Q: The target is ribonuclease P protein component, from bacteria: MKSAPRPDRILPSRESYAFPKSLRLLKRAEFVNLKSSRRRFHTDHFILVFKSNELGTQRLGLSVSKRTGSAVRRNRMKRLLRECFRLHRPEFPAGCDTLIIGKRFEPCINLRLVEQEIESIIVSAQ
The starting binder is a nanobody, numbered sequentially: QVQLVESGGGLVQPGGSLRLSCAASGSTFSTLEMGWYRQAPGEQRESVASMTDVGQIKYADSVKGRFTISRDNAKNTVALQMNSLKPEDTAVYYCHAGVWEDGEWDHYWGQGTQVTVSS

Here is the predicted structure of the unmutated complex.
């Protein structure tokens, strides 16, 4: 007699759809590779760096400065950036690693501001 | 660490011109952004012009068409040509450098140079 898989063995669809760990950049070696990229674009609050990868997927790395914000503020910024990536993933360059660097951190930053700054860059970087 | 050395401020009459210059030295990490901020007495410091190491330029609306920023990435220098100066341009002008180092974004500032536009 075989047992059927229970539904609780299926991972939440949001994690598998939106932003699984396999789409996140490893910090050390991948960070060094991205520093060599000339595909860098500045906004008021961010720098976006793109580099083609051999994975055929889009990955996201985040560098949010410890010097300009509390842990709470930095974690909020990371959540906003990940949400922007998830919502606008088709607009990010295909087959590329994307690094987003936070140049400064202000309390007024919200998802709309992040989307405005990031979207103009990712569309033009196609 | 980055050290900024600036020059070019002074007194000028309305309609005149000045050229500010700034050189960055120090750390071997790339300076990814250089530019100019200004601060008038009793006001907040504001961005005037900036240029990135890949040539992206921004100007404050109040200076567009009058000020021109240029940058030499090999020498890590930035200049601001200021034409058609007005009394409201009177301020201390600060050279600024944005440097990305060890996963952190750092800001470096010059000592400031006074620009005074007065008849």
């Amino acid at each position: 007699m075989k047992s059927a898989p229970r539904p609780d063995r299926i991972l939440p669809s949001r994690e598998s759809y939106a932003f699984p760990k396999s789409l996140r950049l490893l910090k050390r070696a991948e960070f060094v590779n991205l520093k060599s990229s000339r595909r860098r674009f500045h906004t008021d609050h961010f720098i976006l760096v793109f580099k083609s990868n051999e994975l055929g997927t889009q990955r996201l790395g985040l560098s949010v400065s410890k010097r300009t914000g509390s842990a709470v503020r930095r974690n909020r910024m990371k959540r906003l950036l990940r949400e922007c990536f998830r919502l606008h993933r088709p607009e990010f360059p295909a087959g590329c690693d994307t690094l987003i660097i936070g140049k400064r951190f202000e309390p007024c930053i919200n998802l709309r501001l992040v989307e405005q700054e990031i979207e103009s860059i990712i569309v033009s970087a196609q | 660490q980055v050290q900024l050395v600036e020059s070019g401020g002074g007194l000028v009459q309305p309609g005149g011109s000045l050229r500010l210059s700034c050189a960055a030295s120090g750390s071997t990490f790339s300076t990814l952004e250089m530019g100019w901020y200004r601060q008038a007495p009793g006001e907040q410091r504001e961005s005037v012009a900036s240029m990135t190491d890949v040539g992206q330029i921004k100007y404050a609306d109040s200076v567009k068409g009058r000020f021109t920023i240029s940058r030499d990435n090999a020498k890590n220098t930035v200049a601001l040509q200021m034409n058609s100066l007005k009394p409201e341009d009177t301020a201390v002008y600060y050279c600024h450098a944005g440097v990305w180092e060890d996963g952190e974004w750092d800001h470096y500032w010059g000592q400031g140079t006074q620009v005074t536009v007065s008849s």

A: Every structure and outcome here is a computed prediction, not a laboratory measurement.

Q: Summarise the binding consequence of the binder replacements V to R at position 54 and W to F at position 105.

A: Reduced binding is predicted, so the start remains the running best. W105 rests against target I47 and K103 and hydrogen-bonds to the K103 backbone, whereas the mutant cannot be placed reliably. Phenylalanine lacks tryptophan's ring NH, and arginine may be repelled by nearby target R38 and R40. Either could be responsible.

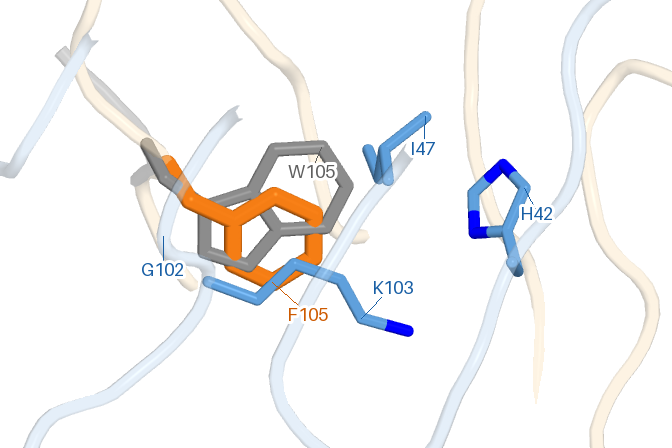
W to F at position 105, with the old side chain gray, the new one orange, and target H42, I47, G102 and K103 blue. In every panel, a dashed line is a polar contact in that particular model; a bond that most other predictions lack is treated as absent in the text.

Q: Does D to Y at position 106 damage the interface?

A: No, predicted binding improves greatly, making this the running best. A salt bridge to target R67 gives way to a glancing contact, which hardly explains the gain. Elsewhere, binder F29 and L32 engage target K35, and L32 also meets L34, while binder W100, E104 and W105 lose some interactions.

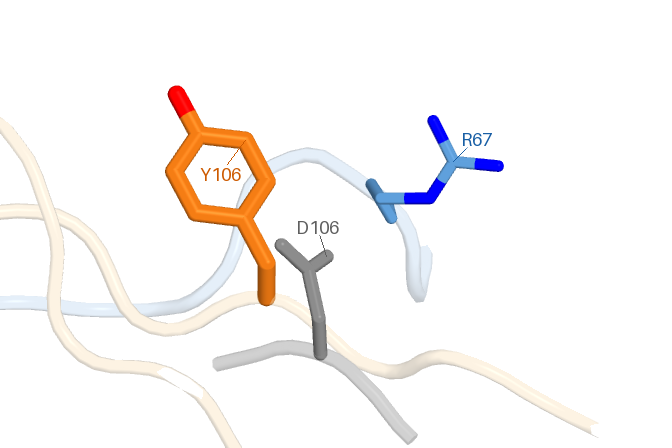
D to Y at position 106, beside target R67.

Q: Rate T to I at position 31 with V to L at position 54 for affinity.

A: Positive, the prediction says, and both carry forward. Residue 31 still only brushes target K35, but the longer leucine lies against target R40, which valine scarcely reaches. Arginine's hydrocarbon stem plausibly suits leucine, though neither replacement is tested alone.

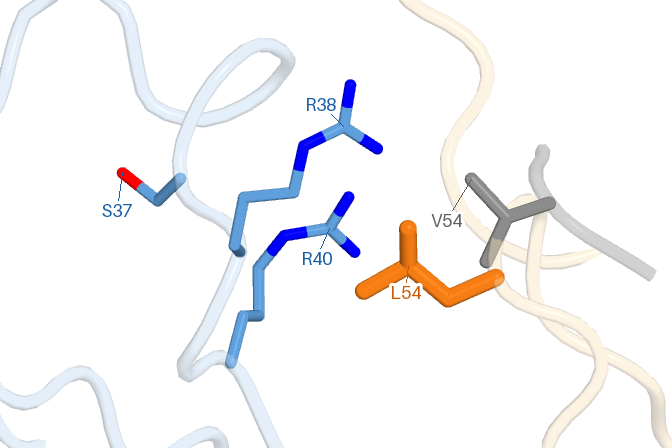
V to L at position 54, near target S37, R38 and R40.

Q: What is the consequence of T to H at position 52 with D to W at position 53?

A: Sharply reduced binding is predicted, and the running best stands. T52 sits against target H42 and D53 pairs with target R40; the mutant has no dependable placement. Added bulk, the lost negative charge or both may be to blame.

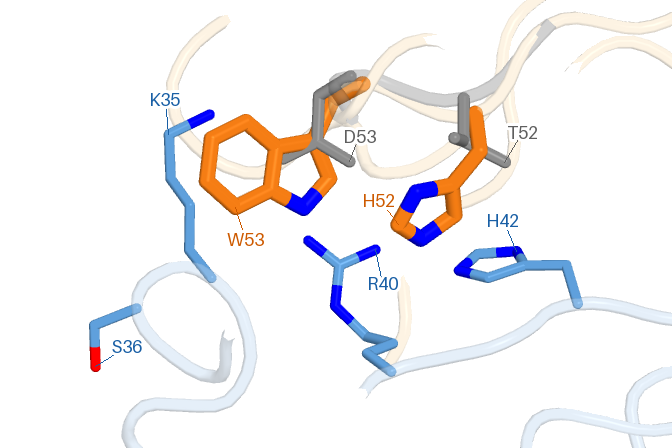
T to H at position 52 and D to W at position 53, near target K35, R40 and H42.

Q: Do K to F at position 58 and G to L at position 103 harm the interface?

A: No, binding is expected to hold about level, and neither is kept. Residue 58 trades a salt bridge with target D44 for contact with target H42, while leucine reaches target R28 and F31. Gains and losses may cancel.

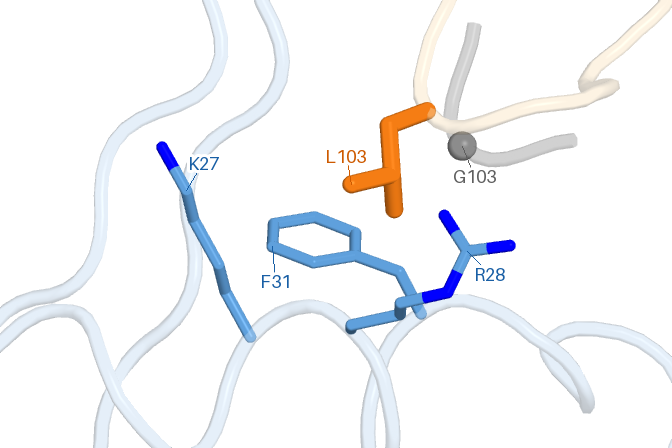
G to L at position 103, near target K27, R28 and F31.

Q: Rate F to V at position 29 with I to T at position 31.

A: Null for predicted affinity, leaving the running best unchanged. Residue 29 stops leaning on target K35 but keeps its hydrogen bond there, which uses the binder's backbone. Residue 31 loses only a marginal touch.

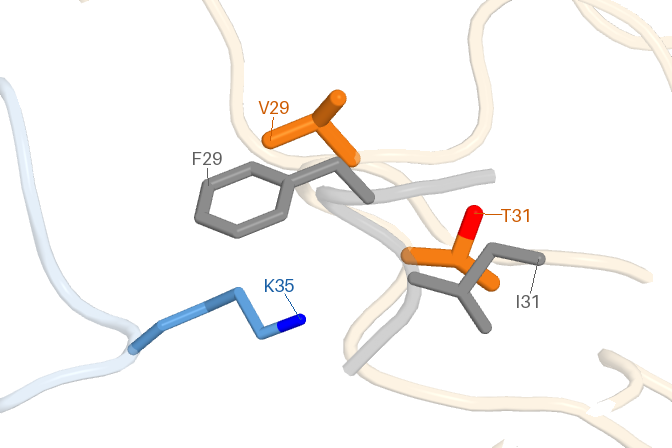
F to V at position 29 and I to T at position 31, beside target K35.

Q: Summarise the effect of I to V at position 31, D to N at position 53 and Y to F at position 106.

A: Predicted binding falls steeply, and none is kept. The mutant finds no convincing bound arrangement. Neutral asparagine cannot reproduce D53's salt bridge to target R40, a plausible cause, but the other replacements may contribute.

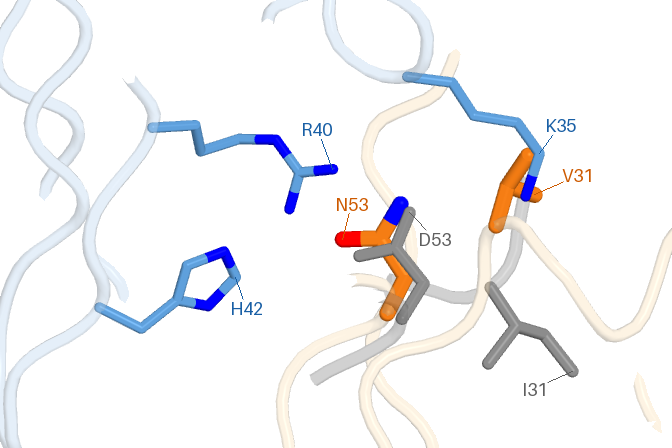
D to N at position 53 and I to V at position 31, near target K35, R40 and H42.

Q: Can you tell me whether W to Q at position 105 damages the interface?

A: Yes, modelled binding suffers badly, so tryptophan stays. Its broad ring covers target I47 and K103, and with glutamine no trustworthy pose emerges. A smaller, polar side chain probably cannot cover that nonpolar surface.

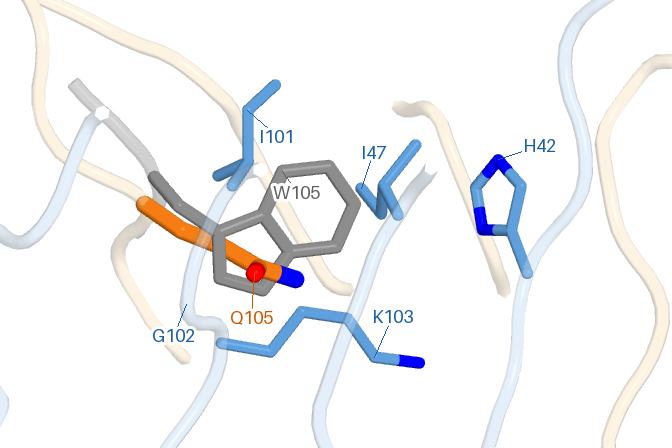
W to Q at position 105, near target I47, I101 and K103.

Q: How do T to S at position 52, K to F at position 58 and V to T at position 99 rate?

A: Positive for predicted affinity, giving a new running best. S52 still meets target H42, and residue 99 has no stable contact before or after. F58 gives up lysine's salt bridge but spreads across target H42, T43 and D44. That fit may help, yet the earlier mutant containing F58 is neutral, so credit belongs to the combination.

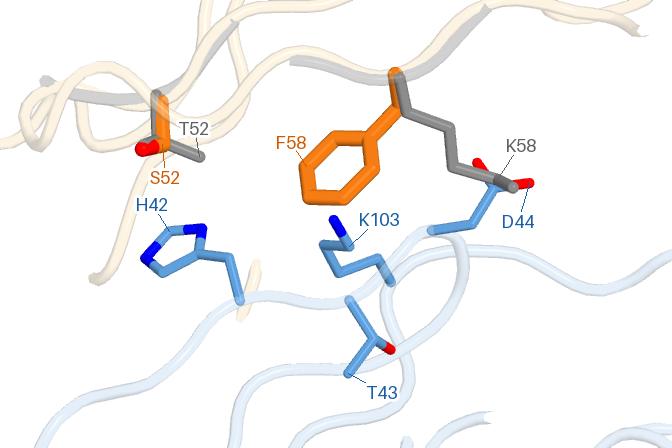
K to F at position 58 and T to S at position 52, near target H42, T43 and D44.

Q: What does E to S at position 104 do to binding?

A: It is predicted to be essentially unaltered, and E104 stays. Both side chains merely graze target S63, suggesting that the charge contributes little here.

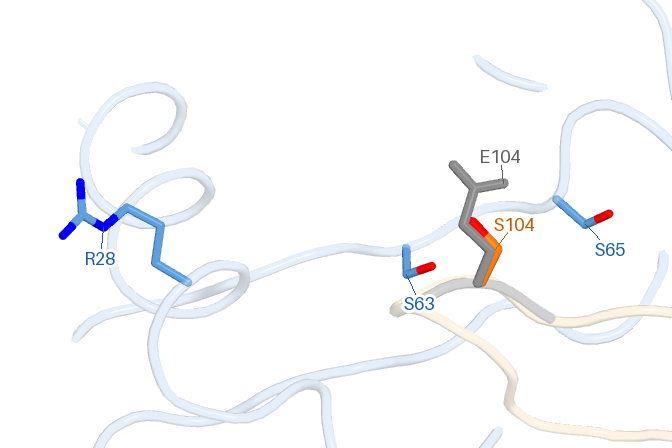
E to S at position 104, near target R28, S63 and S65.

Q: Does Y to T at position 106 hurt the interface?

A: No, computed binding holds, and the running best keeps tyrosine. Its ring now rests on target R67, while threonine makes no lasting contact. The earlier gain here may therefore owe more to removing aspartate than to adding a ring.

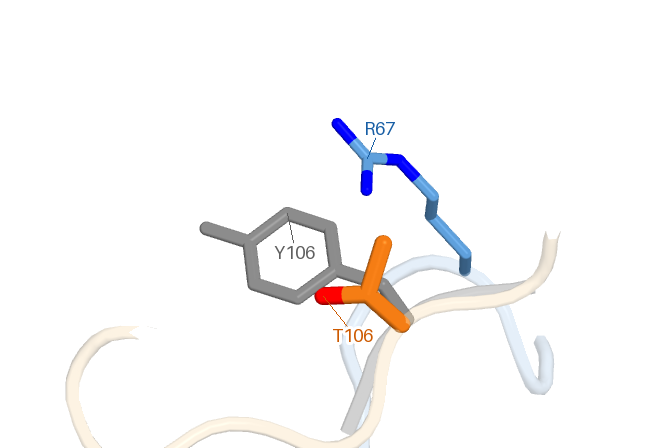
Y to T at position 106, beside target R67.

Q: Rate L to Y at position 32 with F to M at position 58.

A: Strongly negative for predicted affinity, so both are dropped. L32 nestles among target L34, K35 and R40; tyrosine loses those contacts, and the binder shifts. Methionine retains target H42 and T43 but not D44. Tyrosine may be too bulky, though its effect is not isolated.

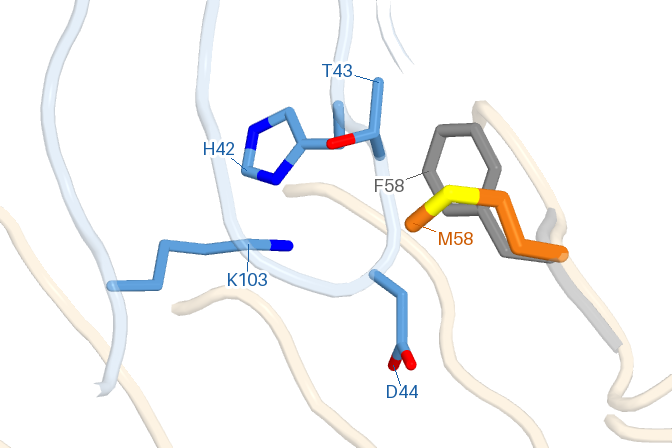
F to M at position 58, near target H42, T43 and D44.

Q: Summarise the consequence of F to Y at position 58 with Y to Q at position 106.

A: Little change in binding is expected, and neither carries forward. Y58 hydrogen-bonds to target D44 but loses the packing against H42 and T43, perhaps an even trade. Glutamine only skims target R67.

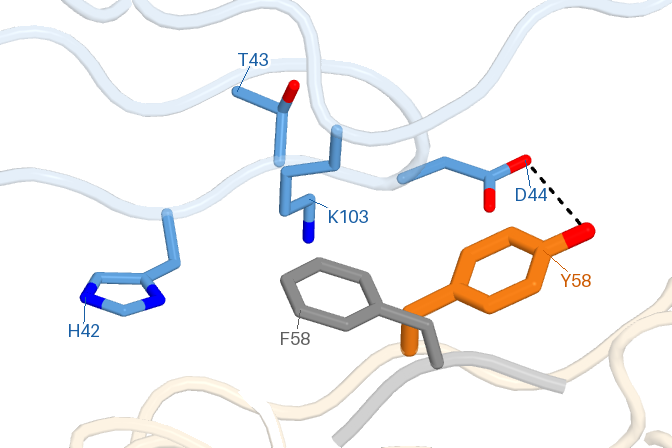
F to Y at position 58, near target H42, T43 and D44.

Q: Is F to Y at position 58 with D to K at position 102 damaging?

A: No, predicted binding stays about the same, as the running best remains in place. Y58 again bonds to target D44. Residue 102 has no persistent target contact with either charge, which may explain its tolerance.

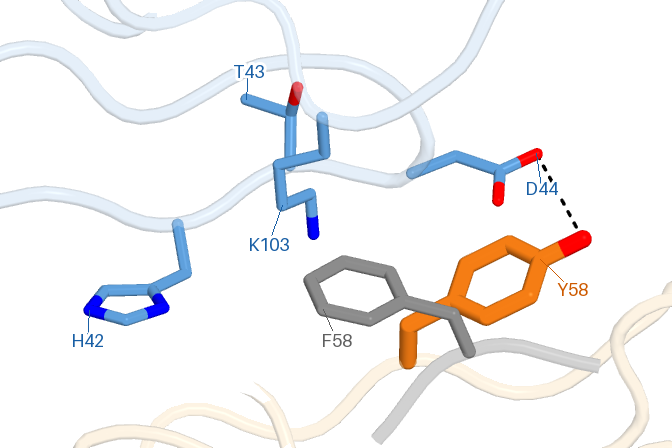
F to Y at position 58, with target H42, T43, D44 and K103.

Q: Rate E to S at position 33, Q to H at position 56 and G to L at position 103.

A: Strongly negative in the prediction, and none is adopted. Serine loses E33's salt bridge to target K103 and hydrogen bond to target H42. Residue 56 switches its hydrogen bond from the backbone of target H42 to that of R40, and the binder moves. L103 meets target R28 and F31, as in the earlier neutral mutant, so suspicion falls on the other two replacements.

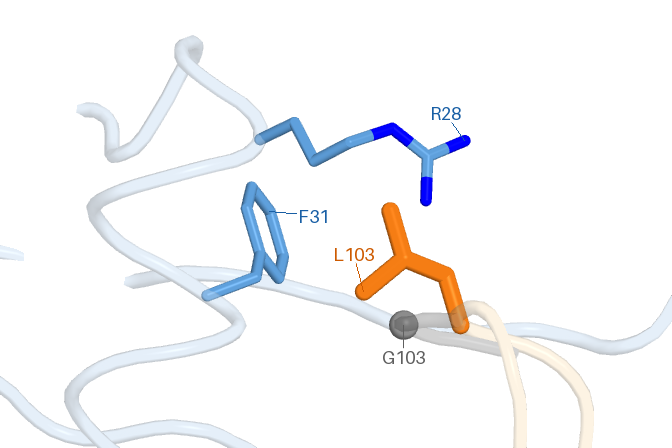
G to L at position 103, beside target R28 and F31.

Q: Which design is best overall?

A: The one with I31, S52, L54, F58, T99 and Y106, which has a confidently modelled interface and is predicted to bind far better than the start: QVQLVESGGGLVQPGGSLRLSCAASGSTFSILEMGWYRQAPGEQRESVASMSDLGQIFYADSVKGRFTISRDNAKNTVALQMNSLKPEDTAVYYCHAGTWEDGEWYHYWGQGTQVTVSS

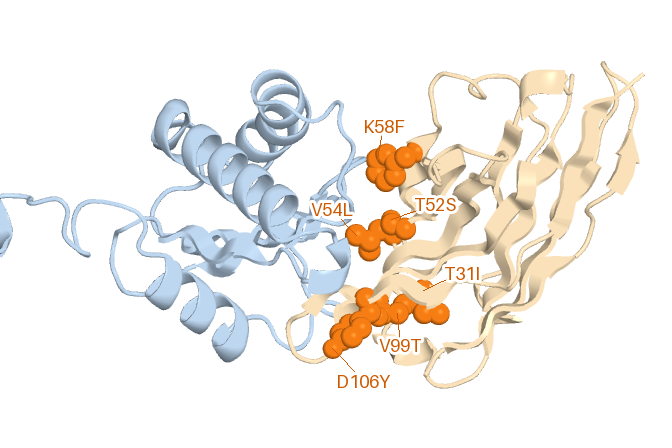
The whole final complex, with the target pale blue, the binder pale orange and side chains that differ from the start as orange spheres.

Q: What does this target want from a binder?

A: The predictions favor large rings on its nonpolar strand residues: binder W105 on target I47 and I101 and, judging from contacts alone, binder W100 on target L99 and I101. They favor acids at binder positions 33 and 53, facing target K103 and R40 respectively, and leucines at 32 and 54 against target R40. Around target H42, the preferred binder combination is a small S52, a hydrogen-bonding Q56 and an aromatic residue at 58.

Binder positions 102 and 104 look permissive, as does 106 provided it avoids aspartate. The predictions disfavor glutamine at 105 and, on evidence from combined replacements only, removing the acid at 33 or 53 or adding bulk at 32 or 52.